# Substitutions in an antibody Fv against a peptidoglycan-binding domain

A glycine just past the end of a helix marks this site on a peptidoglycan-binding domain-containing protein from Streptosporangiaceae. With no side chain, and only small alanines directly before it, it leaves the backbone accessible. All structures and outcomes here are computational predictions, untested by experiment.

Target: MKAGAPRPGGGTSPATGGQVPAFPGRLLKYPPITRGDDVRRWQKQAKALGYQLNVDGAYGPASRAVCRKIQRAAGLGDDGIVGKLTWRATFAAKPK

Starting Fv: VH: QVQLVQSGAEVRKPGASVKVSCKASGDSFNDYAYSWVRQAPGQGLEWMGGIVPLLNLANYAQAFQGRVTITANESTSTAYMELSSLRSEDTAIYYCARRDLGRREFDYWGAGTLVTVSS VL: DIQMTQSPSTLSASIGDRVTITCRASEGIDNYLAWYQQKPGKAPKLLIYKASSLQSGAPSRFSGSGSGTDFTLTISSLQPDDFATYYCQQGYGLSWTFGGGTKLEIK

In silico complex, binder last:
């Protein structure tokens, strides 16, 4: 794990994990509402994938519902909690 | 009815690449995910990887990471698997298999594509 | 990747026998396990999903049990159509695996 180092800039590659941001080290979940820039980053990616979701930095019921959709599509358990595997799947997915 | 129609048999030399296609029909392409599973002669089934076209998300088995690329074309309802740096042990039947989103099992399979790698 | 150890690799049995095939995961996979039947020259066919749910159209003599790491497929009374190779498959996480297979032969 490289603290503080940015990922290398390069051409976009297929969903291989090469552009996946580091997992923030905490679960994003509701309840209670998880707040922060890591939530905002996750929300921004989910919206880019085409999900209806406000990018407000607050992981609430709408965030949980979108998380479960992504989890089901990726073949993960759909507990609505963004852990390491859900984070990887969300950022390895590509907007069309 | 649901069908997965795969491209025809291929013969390649070691070091080459091969790309196999799987055209899906009978259902909406984006409601499903597609995997590639191979079987060498007399051997068992080996999951290579899969794609979720809705998310443009591909995942690969560790053994194939770096050699396999799985893609999908939504407009033609077709999934693809490309395997590079072929070796003789890559001689196998390559199946495509479909799962519902939210499921973990493959309920529909193609008939398979034989890829023969020989010098 | 999670390894799936399937046993036995070959099993000889007679029509009417009760047959049990086992599969063990290298780590816990909850109930995310499927069983497939494959006949020579054919693609695999789904029999059991979620460890114990019978696929629509599969004969009721097939049943599955287990959770966590240890799973079984049982055929209650073997029929001629059941001579085939059987595979387990785990669907836990993002990387999936099959067991090595069990070839069921007529005795």
């Amino acid at each position: 794990m490289k603290a503080g180092a940015p990922r290398p800039g390069g051409g976009t590659s297929p969903a291989t994990g090469g552009q996946v941001p580091a997992f923030p080290g905490r679960l994003l979940k509701y309840p209670p509402i998880t707040r922060g820039d890591d939530v905002r980053r996750w929300q921004k990616q989910a919206k880019a994938l085409g999900y209806q979701l406000n990018v407000d930095g607050a992981y609430g019921p709408a965030s949980r519902a979108v998380c479960r959709k992504i989890q089901r599509a990726a073949g993960l358990g759909d507990d609505g909690i963004v852990g390491k595997l859900t984070w990887r799947a969300t950022f390895a997915a590509k907007p069309k | 009815q649901v069908q997965l129609v795969q491209s025809g048999a291929e013969v390649r030399k070691p070091g080459a690449s091969v790309k196999v296609s799987c055209k899906a029909s009978g259902d909406s392409f984006n409601d499903y995910a597609y995997s590639w599973v191979r079987q060498a002669p007399g051997q068992g089934l080996e999951w290579m990887g899969g794609i979720v076209p809705l998310l443009n998300l591909a995942n690969y088995a560790q053994a194939f990471q770096g050699r396999v690329t799985i893609t999908a074309n939504e407009s033609t309802s077709t999934a693809y698997m490309e395997l590079s740096s072929l070796r003789s042990e890559d001689t196998a039947i390559y199946y495509c298999a479909r799962r519902d989103l939210g499921r973990r099992e493959f309920d529909y399979w193609g008939a398979g594509t034989l890829v023969t790698v020989s010098s | 990747d999670i390894q799936m150890t399937q046993s036995p690799s070959t099993l000889s049995a007679s029509i009417g026998d009760r047959v049990t095939i086992t599969c063990r995961a290298s780590e816990g996979i909850d109930n995310y396990l499927a069983w497939y039947q494959q006949k020579p020259g054919k693609a695999p066919k789904l029999l059991i999903y979620k460890a114990s749910s019978l696929q629509s159209g599969a004969p009721s003599r097939f049943s599955g049990s287990g959770s966590g790491t240890d799973f079984t497929l049982t055929i209650s009374s073997l029929q001629p159509d059941d001579f085939a190779t059987y595979y387990c498959q785990q669907g836990y996480g993002l990387s999936w695996t099959f067991g090595g297979g069990t070839k069921l032969e007529i005795k």

Numbering is sequential along each chain. Binder residues are marked VH or VL, and unmarked residues belong to the target.

Initially, VH L55 rests against Y51 and A73, while VH L57 covers A74, A89, A92 and A93. VH R99, VH G102 and VH R104 hydrogen-bond to the backbone between R72 and L76, which includes that glycine, G75. Each mutant is compared with the template, the best design so far.

## VH N56->D + VH G102->L

In the template, VH N56 in CDR-H2 lies against K94, and VH G102 in CDR-H3 shares a backbone hydrogen bond with R72. The mutant comes out far behind in the prediction. It has no reliable pose. Leucine may crowd the helix or distort the loop, but its effect cannot be separated from that of the aspartate.

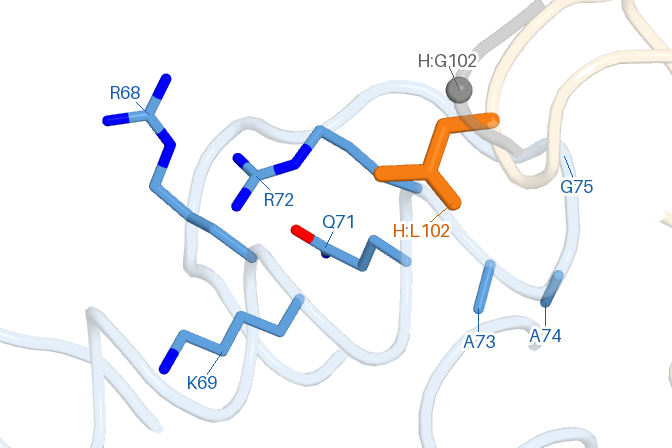
VH G102->L laid onto the template pose near R72, A73 and G75, with the old residue gray, the new one orange and target residues blue. These views use one predicted model apiece and draw its polar contacts as dashes; a bond that most other predictions lack is treated as absent in the text.

## VH L101->I + VL W96->R

VH L101 in CDR-H3 contacts A73, while VL W96 in CDR-L3 only grazes G75. The pair is far superior by the score and becomes the template. The pose shifts, VH I101 retains A73, and VL R96 hydrogen-bonds to the G75 backbone. Arginine suits an exposed carbonyl, so this bond plausibly contributes, although neither substitution is tested alone.

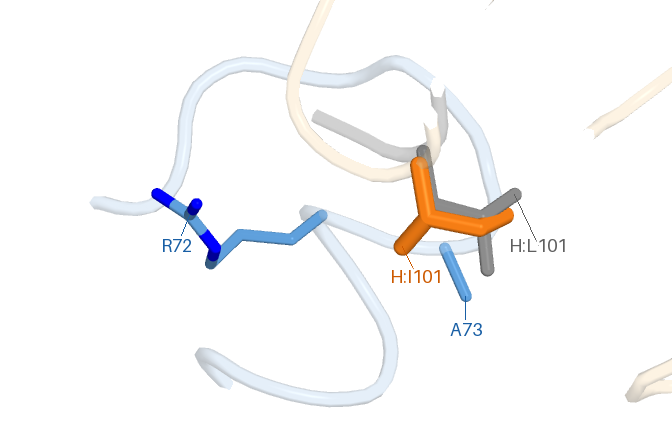
VH L101->I beside R72 and A73, with the old binder laid onto the new pose.

## VH R99->W

VH R99 in CDR-H3 donates hydrogen bonds to the backbone of A73 and A74. Tryptophan is far inferior by the score. It merely brushes G75 in a shifted pose. VH L54 gains a backbone bond to K96, but VH V52 loses A73, VH L55 loses Y51, and VH G102 loses its bond to R72. A rigid indole probably cannot replace arginine's several donors at the helix end.

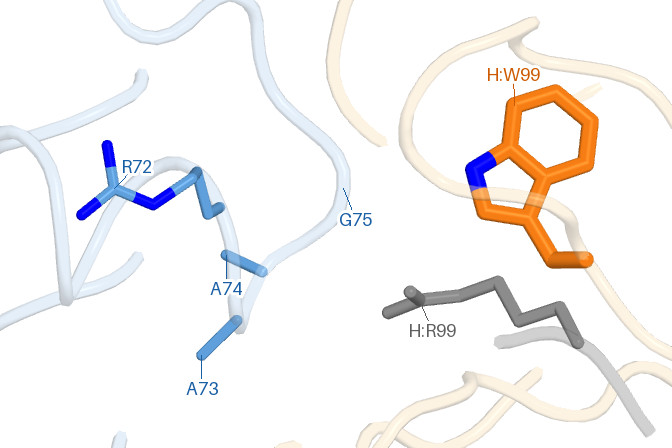
VH R99->W with R72, A73, A74 and G75.

## VL Y92->N

VL Y92 in CDR-L3 leans on R7, in the target's N-terminal loop. Asparagine comes out behind in the prediction. It makes no persistent target contact, suggesting that the broad ring offers R7 a surface that a short amide cannot.

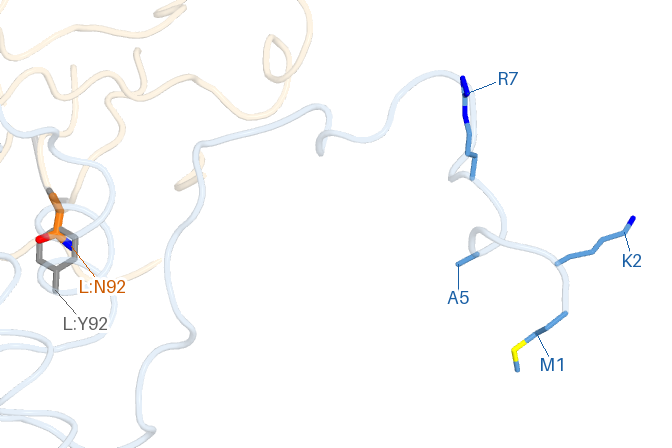
VL Y92->N with M1, K2, A5 and R7.

## VH L57->Y

VH L57 in CDR-H2 sits on A89, A92 and A93. By the score, the tyrosine mutant is inferior. The ring reaches the same alanines, but the pose moves. This patch of methyl groups may accommodate a compact aliphatic side chain more readily than a long ring with a polar tip.

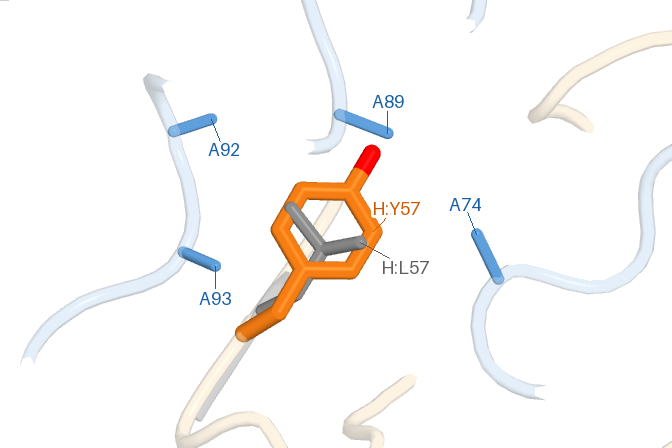
VH L57->Y with A74, A89, A92 and A93.

## VH A58->I

VH A58 in CDR-H2 has no stable contact with the target. The mutant comes out ahead in the prediction and is carried forward. Isoleucine makes no lasting contact either, but neighbouring VH L57 now also reaches A74. The benefit is probably indirect, perhaps through the positioning of the loop.

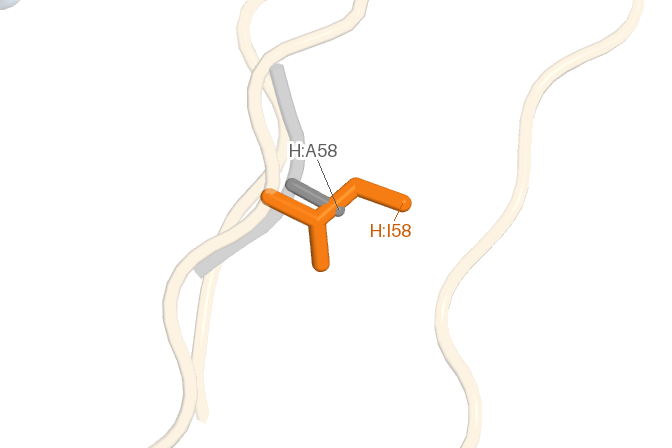
VH A58->I, with no target residue near enough to draw.

## VH L57->S + VL R96->K

VH L57 covers the alanine patch, and VL R96 bonds to the G75 backbone. Together the substitutions are far inferior by the score. The Fv adopts a different pose, with VH S57 hydrogen-bonded to the G75 backbone and VL K96 just skimming R72. Both the lost nonpolar cover and the lost guanidinium group could contribute.

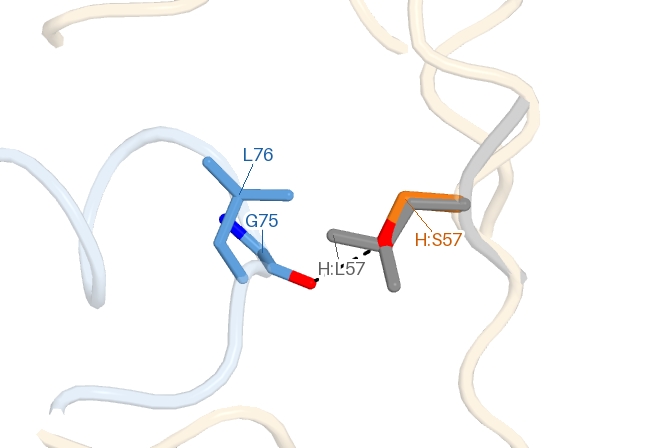
VH L57->S near G75 and L76, with the old binder laid onto the new pose.

## VH I101->Y

VH I101 lies against R72 and A73. Tyrosine is superior by the score and enters the template. It keeps both partners, and VH R99 gains a bond to the R72 backbone, although VH L55 loses contact with A73 and A74. The flat ring may fit better along R72 and help to position VH R99.

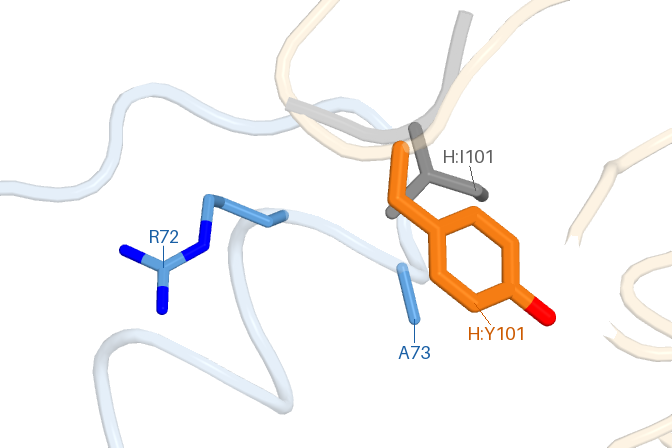
VH I101->Y beside R72 and A73.

## VH L57->F + VL G93->L

VH L57 contacts A74, A89, A92 and A93, while VL G93 in CDR-L3 lightly touches G75, L76 and L85. The prediction puts this mutant far behind. VH F57 keeps the alanines and VL L93 meets L85, but the pose shifts, separating VH L55 from Y51 and breaking the bond from VH R99 to R72. Extra bulk at either position may displace the Fv.

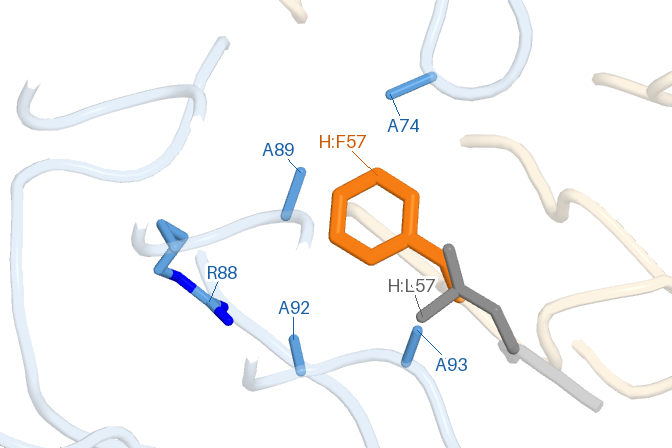
VH L57->F with A74, R88, A89, A92 and A93.

## VL G91->S

VL G91 in CDR-L3 makes only marginal contact with G75. The serine mutant is about level with the template, which is retained. Contact with G75 stays marginal, so the small side chain seems to be tolerated without adding anything.

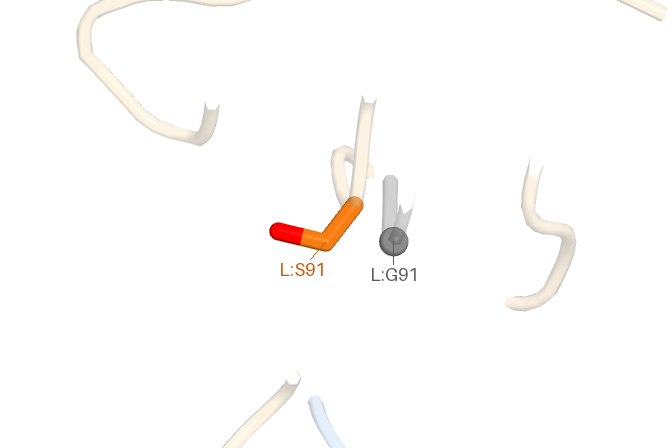
VL G91->S, with no target residue close enough to show.

## VH N56->R

VH N56 rests on K94, in the target's C-terminal tail. Arginine comes out ahead in the prediction, and this mutant becomes the template. VH R56 lies against both K94 and K96, while VH P53 gives up its backbone bond to K96. The longer reach along the tail may outweigh both that loss and the proximity of like charges.

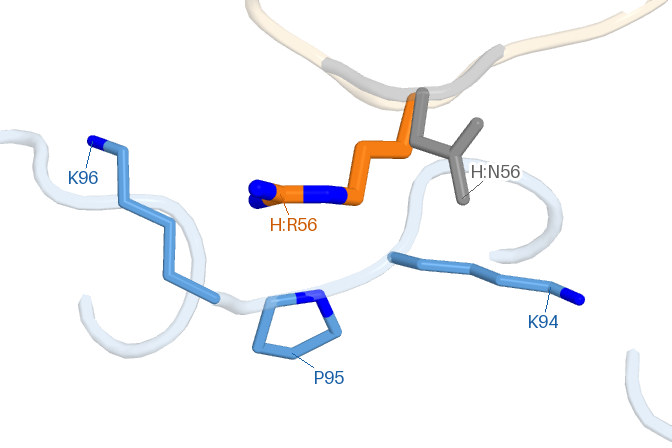
VH N56->R alongside K94, P95 and K96.

## VH R99->Y

VH R99 now bonds to the backbone of R72, A73 and A74. With tyrosine, the design is far inferior by the score. The ring scarcely reaches G75, and VH G102 loses its bond to R72. New contacts from VH L55 to A74 and A93, and a bond from VH Y101 to the A73 backbone, do not compensate. As with tryptophan, the likely cause is too few donors for the carbonyls at the helix end.

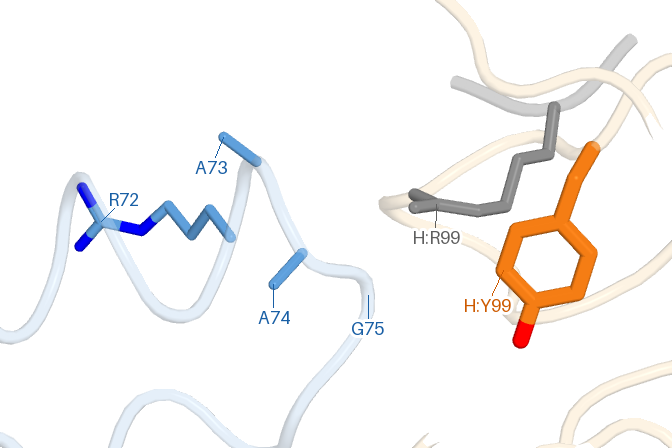
VH R99->Y with R72, A73, A74 and G75.

## VL D30->Y

VL D30 in CDR-L1 has no consistent target partner. The score is essentially unchanged, and the substitution is not kept. Tyrosine finds no partner either, and VL L94 loses contact with L85. This CDR-L1 position appears peripheral to the interface.

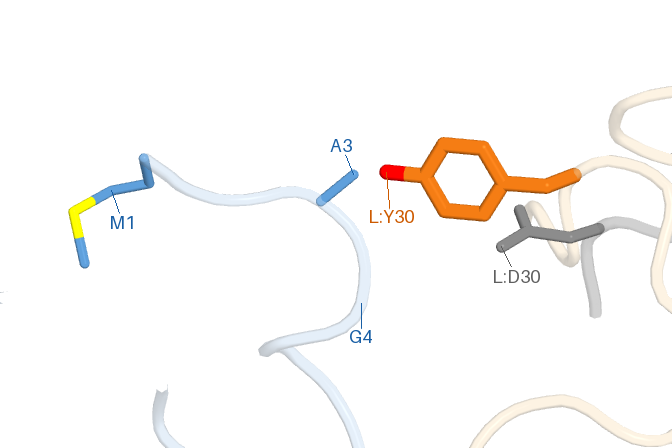
VL D30->Y with M1, A3 and G4.

## VH L57->Q + VL D30->N

VH L57 spans the alanine patch, whereas VL D30 makes no lasting contact. This pair comes out far behind the template. VH Q57 trades the nonpolar contacts for a hydrogen bond to the A89 backbone, and VL N30 stays unengaged. Since VL position 30 tolerates tyrosine, a polar amide over the alanines is the likelier cause, though it is not isolated.

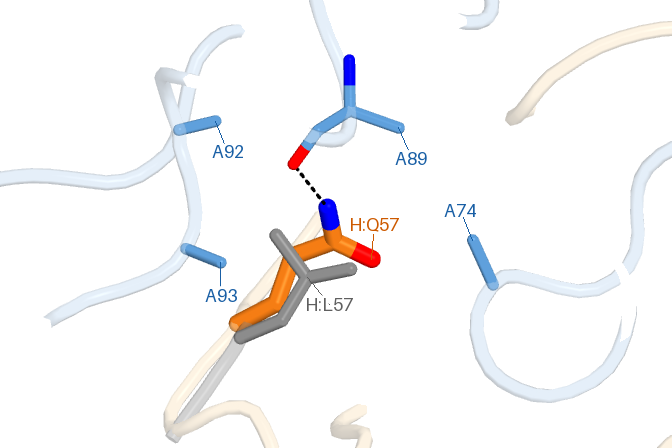
VH L57->Q with A74, A89, A92 and A93.

## VH L55->A + VH G102->V

VH L55 in CDR-H2 nestles against Y51 and A73 and pairs its backbone with that of K94. VH G102 pairs similarly with R72. The mutant is far inferior by the score. It cannot be placed confidently on the target, so no contacts explain the result. Alanine may leave a hydrophobic gap, and valine may obstruct the close backbone approach.

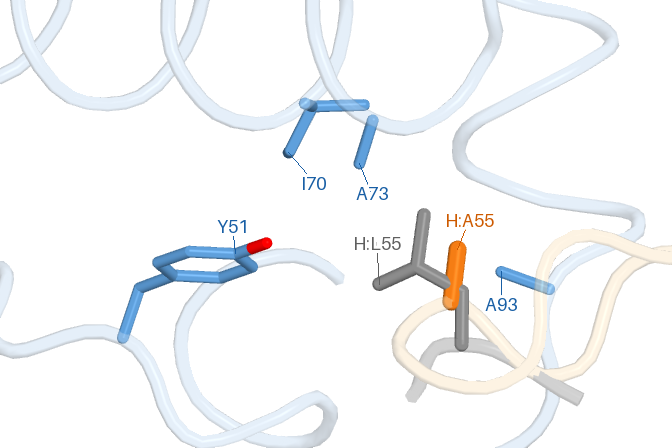
VH L55->A laid onto the template pose, with Y51, I70, A73 and A93.

## VH L55->V + VL G93->S

VH L55 contacts Y51, A73 and K94, and VL G93 sits at the fringe of G75, L76 and L85. In the prediction, the double mutant falls far behind. Its pose is too uncertain to assign contacts. Valine may be too short to reach Y51, or serine may disturb CDR-L3.

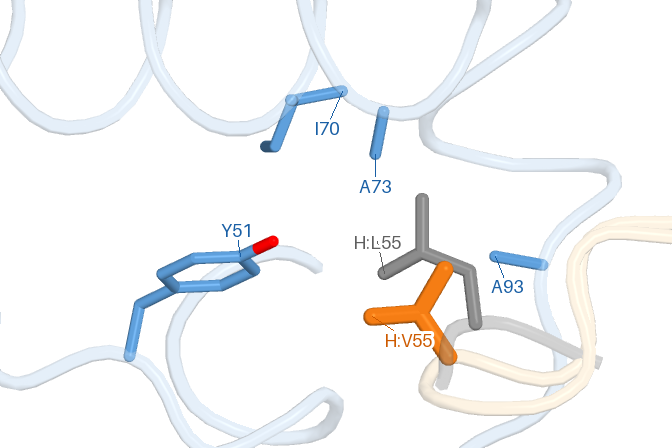
VH L55->V with Y51, I70, A73 and A93.

## VL S95->I

VL S95 in CDR-L3 makes glancing contact with G11. Isoleucine roughly ties with the template and is not adopted. It has no regular target contact, the pose shifts, and VL L94 loses L85. The original contact with G11 probably matters little.

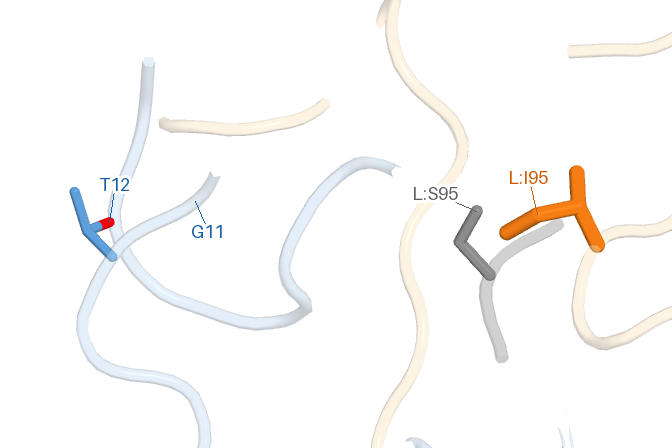
VL S95->I near G11 and T12.

## VH N56->R + VH A58->I + VH L101->Y + VL W96->R

The best design overall carries these four substitutions, with VH position 101 reaching tyrosine by way of isoleucine. It is far superior to the starting Fv by the score, and its interface is predicted with confidence.

Final Fv: VH: QVQLVQSGAEVRKPGASVKVSCKASGDSFNDYAYSWVRQAPGQGLEWMGGIVPLLRLINYAQAFQGRVTITANESTSTAYMELSSLRSEDTAIYYCARRDYGRREFDYWGAGTLVTVSS VL: DIQMTQSPSTLSASIGDRVTITCRASEGIDNYLAWYQQKPGKAPKLLIYKASSLQSGAPSRFSGSGSGTDFTLTISSLQPDDFATYYCQQGYGLSRTFGGGTKLEIK

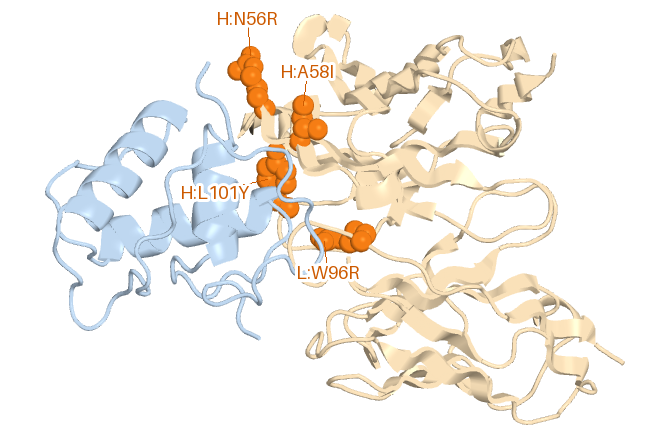
The final complex, with the target pale blue, the binder pale orange and side chains that differ from the start as orange spheres.

The predictions favor a binder that offers hydrogen-bond donors to the exposed backbone from R72 to G75. VH R99 serves the helix end, and VL R96, introduced as part of a pair, serves G75. Beside them, tyrosine is preferred to isoleucine at VH 101, and VH G102 bonds backbone to backbone with R72.

On the nonpolar surface, the favored design uses leucines: VH L57 on the alanine patch, VH L55 against Y51 and A73, and VL L94, which is never varied, against L76, L85 and A89. At the edges, the predictions prefer arginine at VH 56 along the lysine-rich tail, isoleucine at VH 58, and tyrosine over asparagine at VL 92.

The clearest things to avoid are aromatic replacements for VH R99 and, less severely, tyrosine at VH 57. Mutants that put phenylalanine or a polar residue at VH 57, shorten VH L55, replace VL R96 with lysine, or add a side chain to VH G102 or VL G93 also come out far behind in the prediction, although that evidence comes only from paired substitutions.